Side-chain swaps in a minibinder against a Bacillaceae sulfotransferase family protein

The target was a sulfotransferase family protein from Bacillaceae.

Target sequence: MGRNSPPNITSISFYISFMRRKTMNEKKVAIFLHIPKSAGSTLRSILKKNYDSQELRIGNREEMIESLKNLSKEEMEKIKCINGHVLFGIHDYLNERPYNYYTMLRDPIEHVISEYYFIVRKPNNISYEKVKSMSFEEFVLSEEFTGRTSNRQTFFISGGAKDAIEIAKENLKNYFSIVGITEMFDESIYLFAKELGWEDYYYKKKNVTKSRPSREDFPAHLIEIIKKNNELDIELYNYGKQLLEEKIENLGNKKRGKMEQFIQKQDRINKSTKN

Starting binder sequence: MLTLTVEFNAETIKELLKALGLPPRISEETGEPLEGGDVFVGKGVVAVTQDSDDSVSSTQMPYSEFREKIEKNPEIKELLQPYLDEMDKLVAAQ

Every structure and binding outcome described here was predicted by computation, and none was measured.

Given Tyr83Ile, the first variant was expected to surpass the starting binder. The tyrosine, in a binder loop, had made no lasting contact with the target, whereas isoleucine rested against target Phe14. The binder's first strand also gained backbone hydrogen bonds to target Ser17 and Met19. A compact nonpolar side chain plausibly suited the phenyl ring, although the strand pairing may have contributed. This variant became the parent sequence.

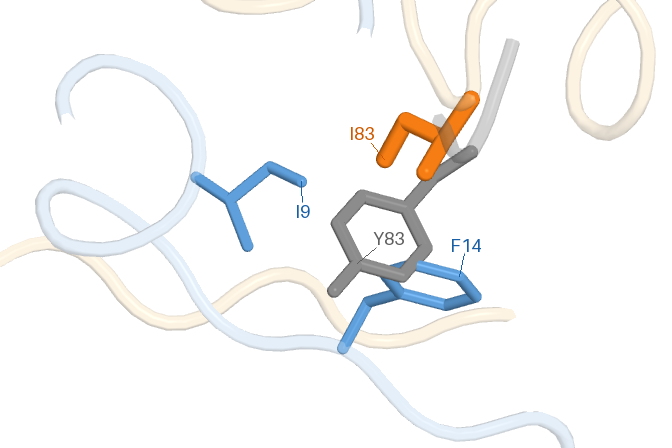
Tyr83Ile, with the old side chain in gray, the new one in orange, and target Ile9 and Phe14 in blue. Only one of the repeated predictions is pictured each time, with dashes for its possible hydrogen bonds; a bond that most other predictions lack is treated as absent in the text.

Due to Leu4Phe, in the binder's first strand, the predicted interaction was severely undermined. Leucine had lain against both Phe14 and Ile16 of the target, but phenylalanine kept only Ile16, and farther away binder Asp51 lost its hydrogen bond to target Ser41. The rigid ring probably fitted this nonpolar patch less well. Leu4 was kept.

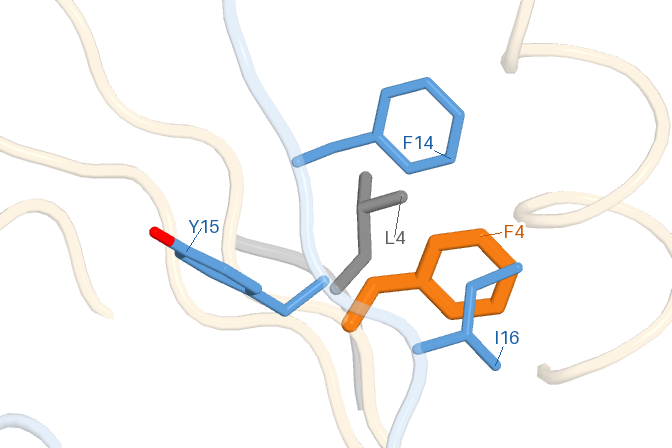
Leu4Phe beside target Phe14, Tyr15 and Ile16.

As a result of Ser58Leu, in the binder's fourth strand, predicted affinity fell sharply. Serine had sat against target Ile58 while its backbone formed a hydrogen bond with target Glu63. The variant could not be placed reliably on the target, so crowding by the larger leucine was only a possible explanation. The swap was discarded.

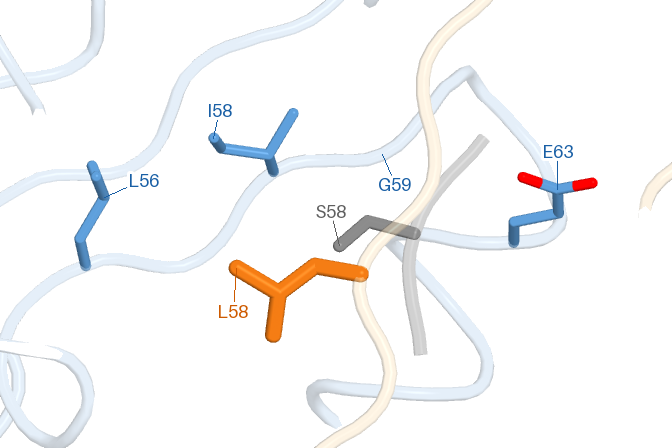
Ser58Leu with target Leu56, Ile58, Gly59 and Glu63.

Phe40Lys, in the second strand, made the binder far inferior to the parent sequence in modelled binding. The ring had nestled against target Lys48, Asp52 and Ser53, and with lysine no dependable arrangement of the complex emerged. Losing a broad packing surface and bringing a positive charge near target Lys48 could both have hurt. Phe40 stayed.

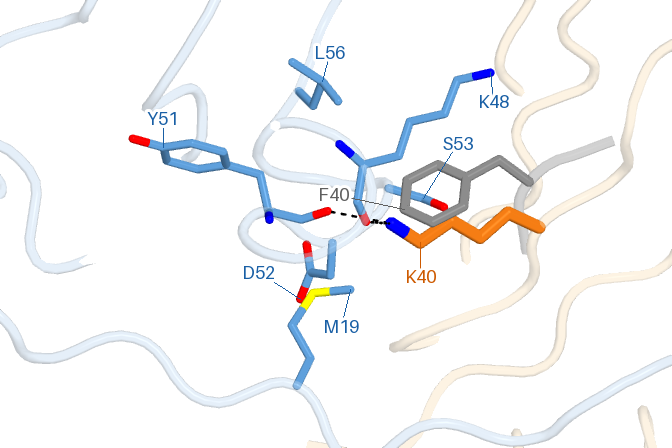
Phe40Lys among target Lys48, Asp52, Ser53 and Leu56.

When introduced into a binder loop, Glu32Asp improved predicted binding. Glutamate had only grazed target Lys122 and Asn125, whereas aspartate settled against Asn125 and formed a hydrogen bond with it. Shortening the side chain by a methylene group kept the charge and apparently put the carboxylate in a better position to meet the amide. Binder Leu79 also gained contact with target Ile9. The swap joined Tyr83Ile in the parent sequence.

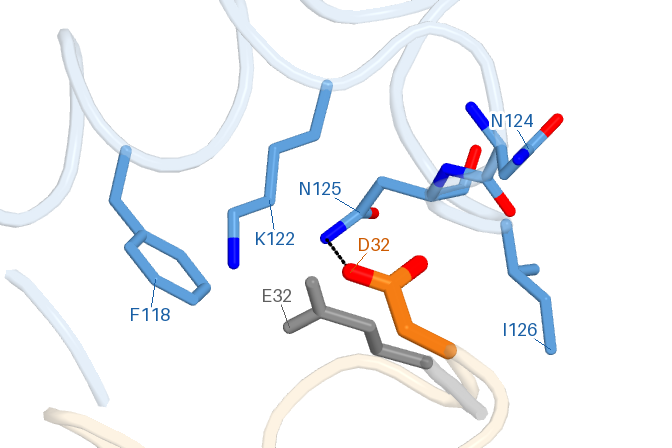
Glu32Asp near target Lys122, Asn124, Asn125 and Ile126.

The computed outcome of Phe40Arg was a large loss of binding. Arginine formed hydrogen bonds to the backbone of target Lys48 and Tyr51 and still touched Lys48 and Asp52, but it lacked the ring's contact with Ser53. Elsewhere, the salt bridge from binder Glu29 to target Arg152 disappeared. The new polar bonds seemed a poor substitute for a flat aromatic face, and the parent sequence stood.

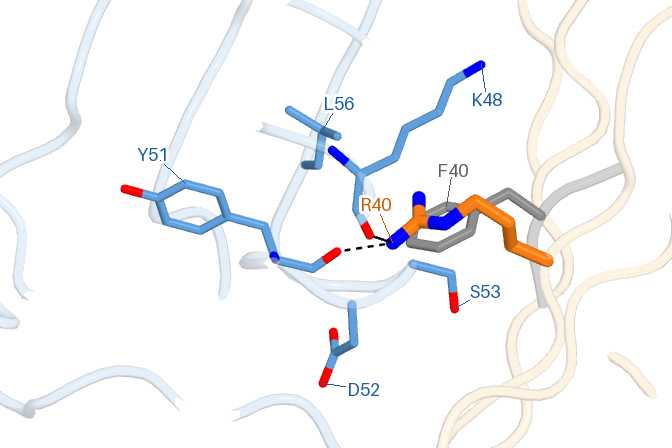
Phe40Arg with target Lys48, Tyr51, Asp52 and Ser53.

Given Glu28Pro, the next variant was expected to fall short of the parent sequence. This binder loop glutamate had leaned on target Asn60 and formed a hydrogen bond with it, while proline merely brushed target Ile126. Proline's side chain cannot make such a bond and also restricts the backbone, either of which might have explained the loss. Glu28 was retained.

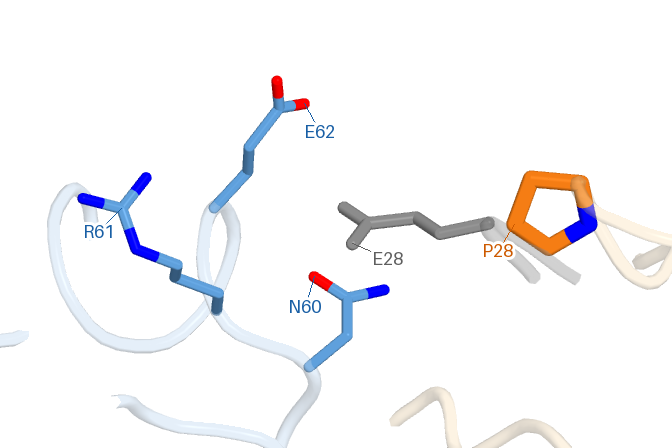
Glu28Pro beside target Asn60, Arg61 and Glu62.

Due to Met1Glu, at the start of the binder's first strand, the modelled interaction was weakened. Glutamate preserved the backbone hydrogen bond and packing with target Met19 but gave up methionine's contact with target Asp52. Repulsion between the two carboxylates was a likely reason, and the uncharged methionine was kept.

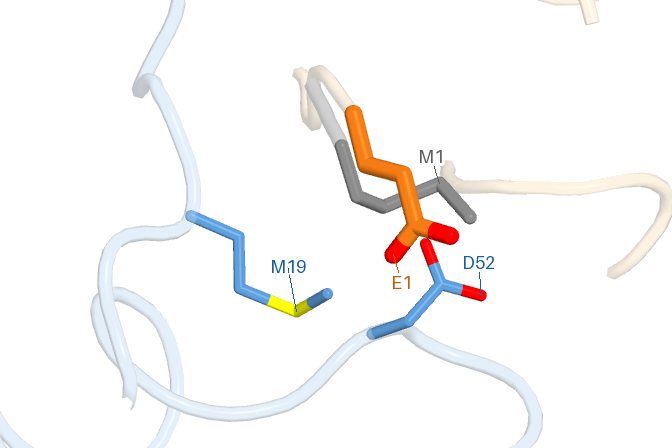
Met1Glu with target Met19 and Asp52.

As a result of Gln60Phe, in the binder's fourth strand, predicted affinity increased. Glutamine had touched target Arg57 and formed a hydrogen bond to the backbone of target Ile58. Phenylalanine gave up that bond and spread across target Leu56, Arg57 and Ile58, probably burying more nonpolar surface. The binder's first strand also changed register, so that Met1 now paired with target Ser17 and Thr3 with target Tyr15. The benefit therefore need not have been wholly local. Phe60 was carried into the parent sequence.

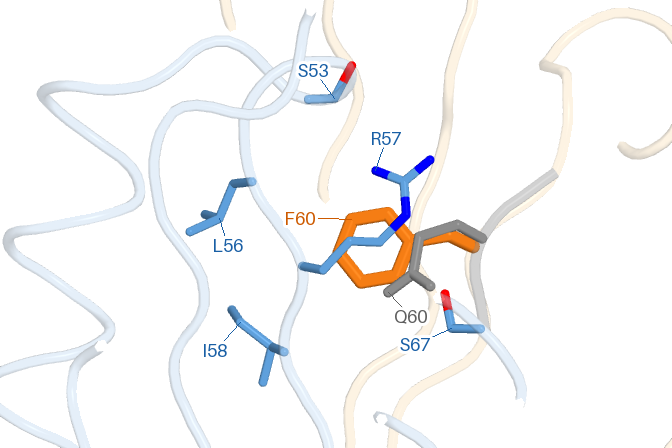
Gln60Phe alongside target Leu56, Arg57 and Ile58.

In predicted binding, Phe40Gln left the binder far inferior to this new parent sequence. The ring had by now been in contact with target Leu56 as well as Lys48, Asp52 and Ser53. Glutamine offered only a hydrogen bond to the backbone of target Lys48, and the binder shifted on the target, suggesting that the ring had helped to seat it. The swap was rejected.

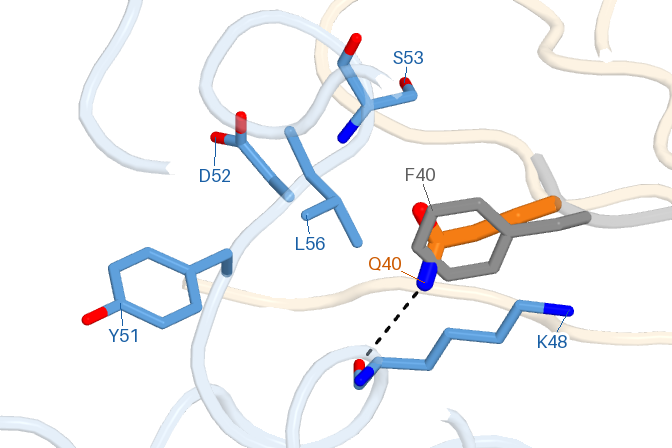
Phe40Gln among target Lys48, Asp52, Ser53 and Leu56.

When introduced into the binder's first strand, Leu2Ala had essentially no effect on computed binding. Leucine had touched target Ile16, whereas alanine found no consistent partner. That contact appeared dispensable, perhaps because the strand was held largely through its backbone. With no clear gain, the parent sequence remained unchanged.

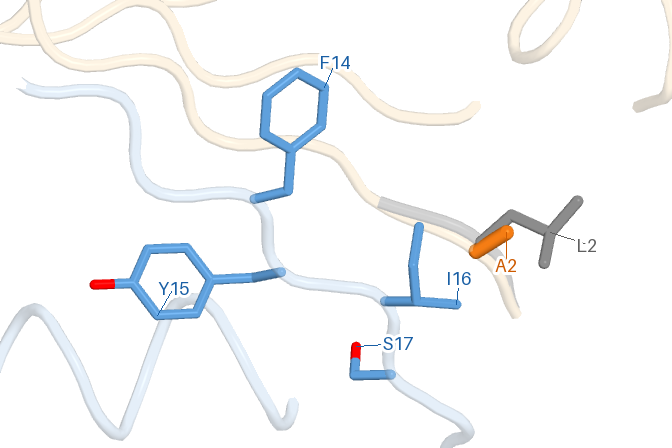
Leu2Ala beside target Phe14, Tyr15, Ile16 and Ser17.

The predicted outcome of Phe40Asn was a large loss of binding. The short amide only skimmed target Lys48, Asp52 and Ser53, the ring's contact with target Leu56 vanished, and the binder again moved. Lysine, arginine, glutamine and asparagine had all fared badly here, so positive charge alone could not be the cause. Loss of the broad nonpolar ring was the likelier common factor, and Phe40 was kept.

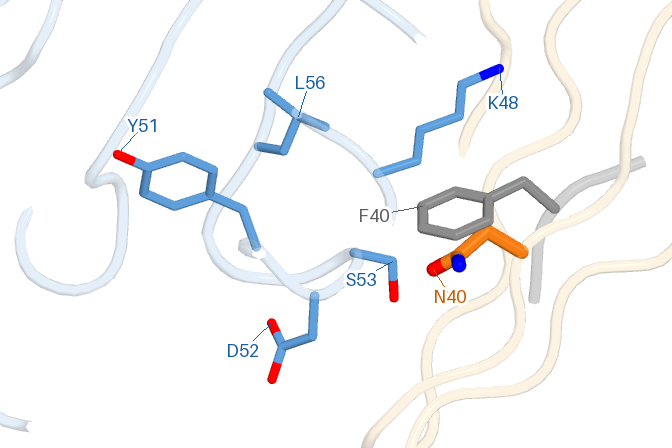
Phe40Asn with target Lys48, Asp52, Ser53 and Leu56.

Given Leu2Tyr, the variant was expected to bind less well than the parent sequence. Tyrosine exchanged leucine's contact with target Ile16 for a glancing one with target Phe18. Binder Thr3 lost its backbone pairing with target Tyr15, and binder Met1 left target Asn50 and Tyr51. Since alanine had been tolerated, the bulky ring disturbing the strand was a better explanation than the absence of leucine. The swap was dropped.

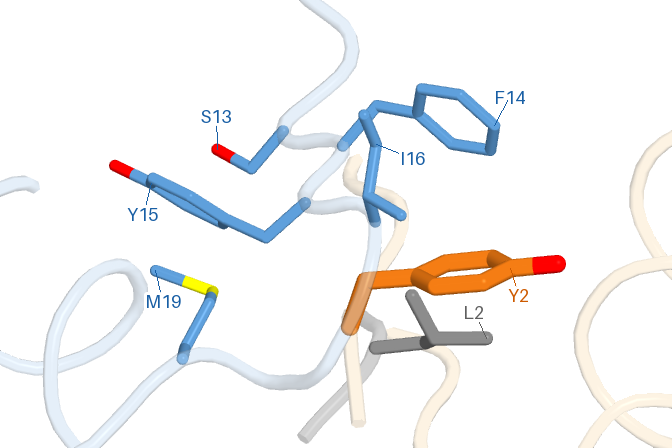
Leu2Tyr near target Phe14, Tyr15, Ile16 and Met19.

Due to Glu29Ile, in a binder loop, the computed interaction was undermined. Glutamate had formed a salt bridge with target Arg152. Isoleucine instead lay against target Pro36 and made a hydrogen bond through its backbone to target Arg148, while the binder's first strand changed its pairing. The new contacts apparently did not repay the loss of a negative charge beside these arginines, and Glu29 stayed.

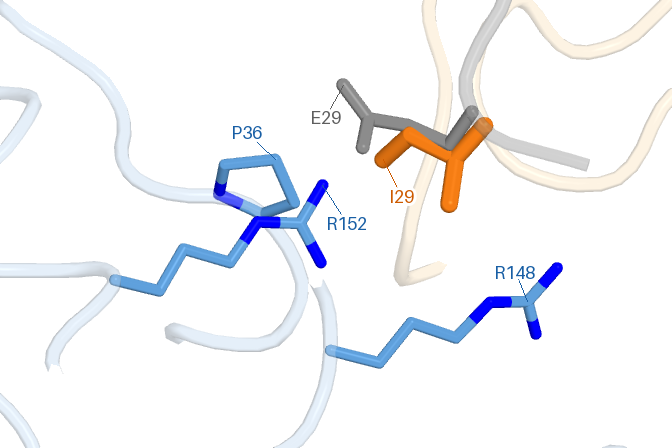
Glu29Ile with target Pro36, Arg148 and Arg152.

As a result of Lys43Gly, in the loop between the binder's second and third strands, predicted affinity decreased. Lysine had rested on target Gln54, with its backbone hydrogen-bonded to target Asp52 and Ser53. Glycine kept only the bond to Asp52. Removing the side chain probably both cost packing and loosened the loop, and the swap was not adopted.

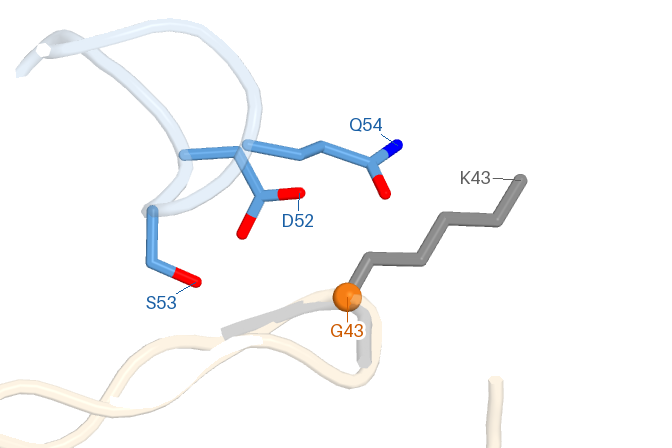
Lys43Gly beside target Asp52, Ser53 and Gln54.

Val45Asn, in the third strand, made the binder inferior to the parent sequence in modelled binding. Asparagine retained valine's backbone hydrogen bond and packing with target Ser53 but lost contact with target Gln54, and the binder's first strand again changed partners. Valine's branched shape favors strands and may have fitted this surface better than a polar amide. Val45 was retained.

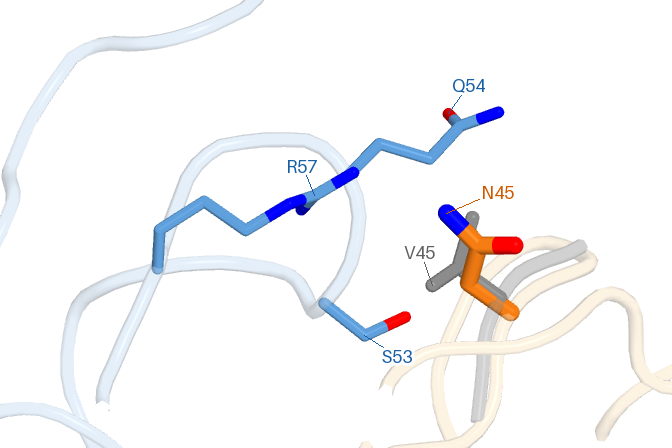
Val45Asn with target Ser53, Gln54 and Arg57.

The best design overall combined Tyr83Ile, Glu32Asp and Gln60Phe. It was predicted to bind far better than the starting binder, and its interface was modelled with confidence.

Final binder sequence: MLTLTVEFNAETIKELLKALGLPPRISEETGDPLEGGDVFVGKGVVAVTQDSDDSVSSTFMPYSEFREKIEKNPEIKELLQPILDEMDKLVAAQ

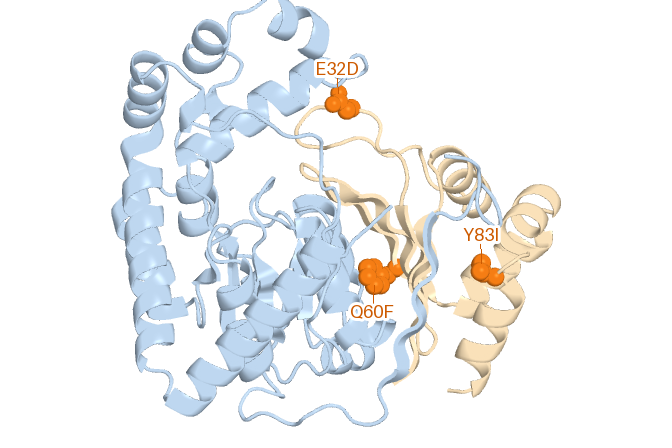
The whole final complex, with the target in pale blue, the binder in pale orange and the side chains that differ from the start as orange spheres.

Taken together, the predictions favored a binder with aromatic rings at positions 40 and 60, covering the target surface from Lys48 to Ile58. They also favored nonpolar side chains of moderate size along the target's N-terminal strand: leucine at binder position 4, against target Phe14, and isoleucine at 83, which finally lay against target Ile12. In the binder's loops, they preferred Glu28 beside target Asn60, Glu29 opposite target Arg152 and the short Asp32 at target Asn125. Binder Met1, Lys43 and Val45 supplied packing around target Asp52 to Gln54, while position 2 accepted leucine or alanine.

The predictions weighed most heavily against polar or charged replacements for binder Phe40 and against added bulk at Leu4 or Ser58. They also disfavored glutamate at binder position 1, tyrosine at 2, nonpolar replacements at 28 and 29, glycine at 43 and asparagine at 45.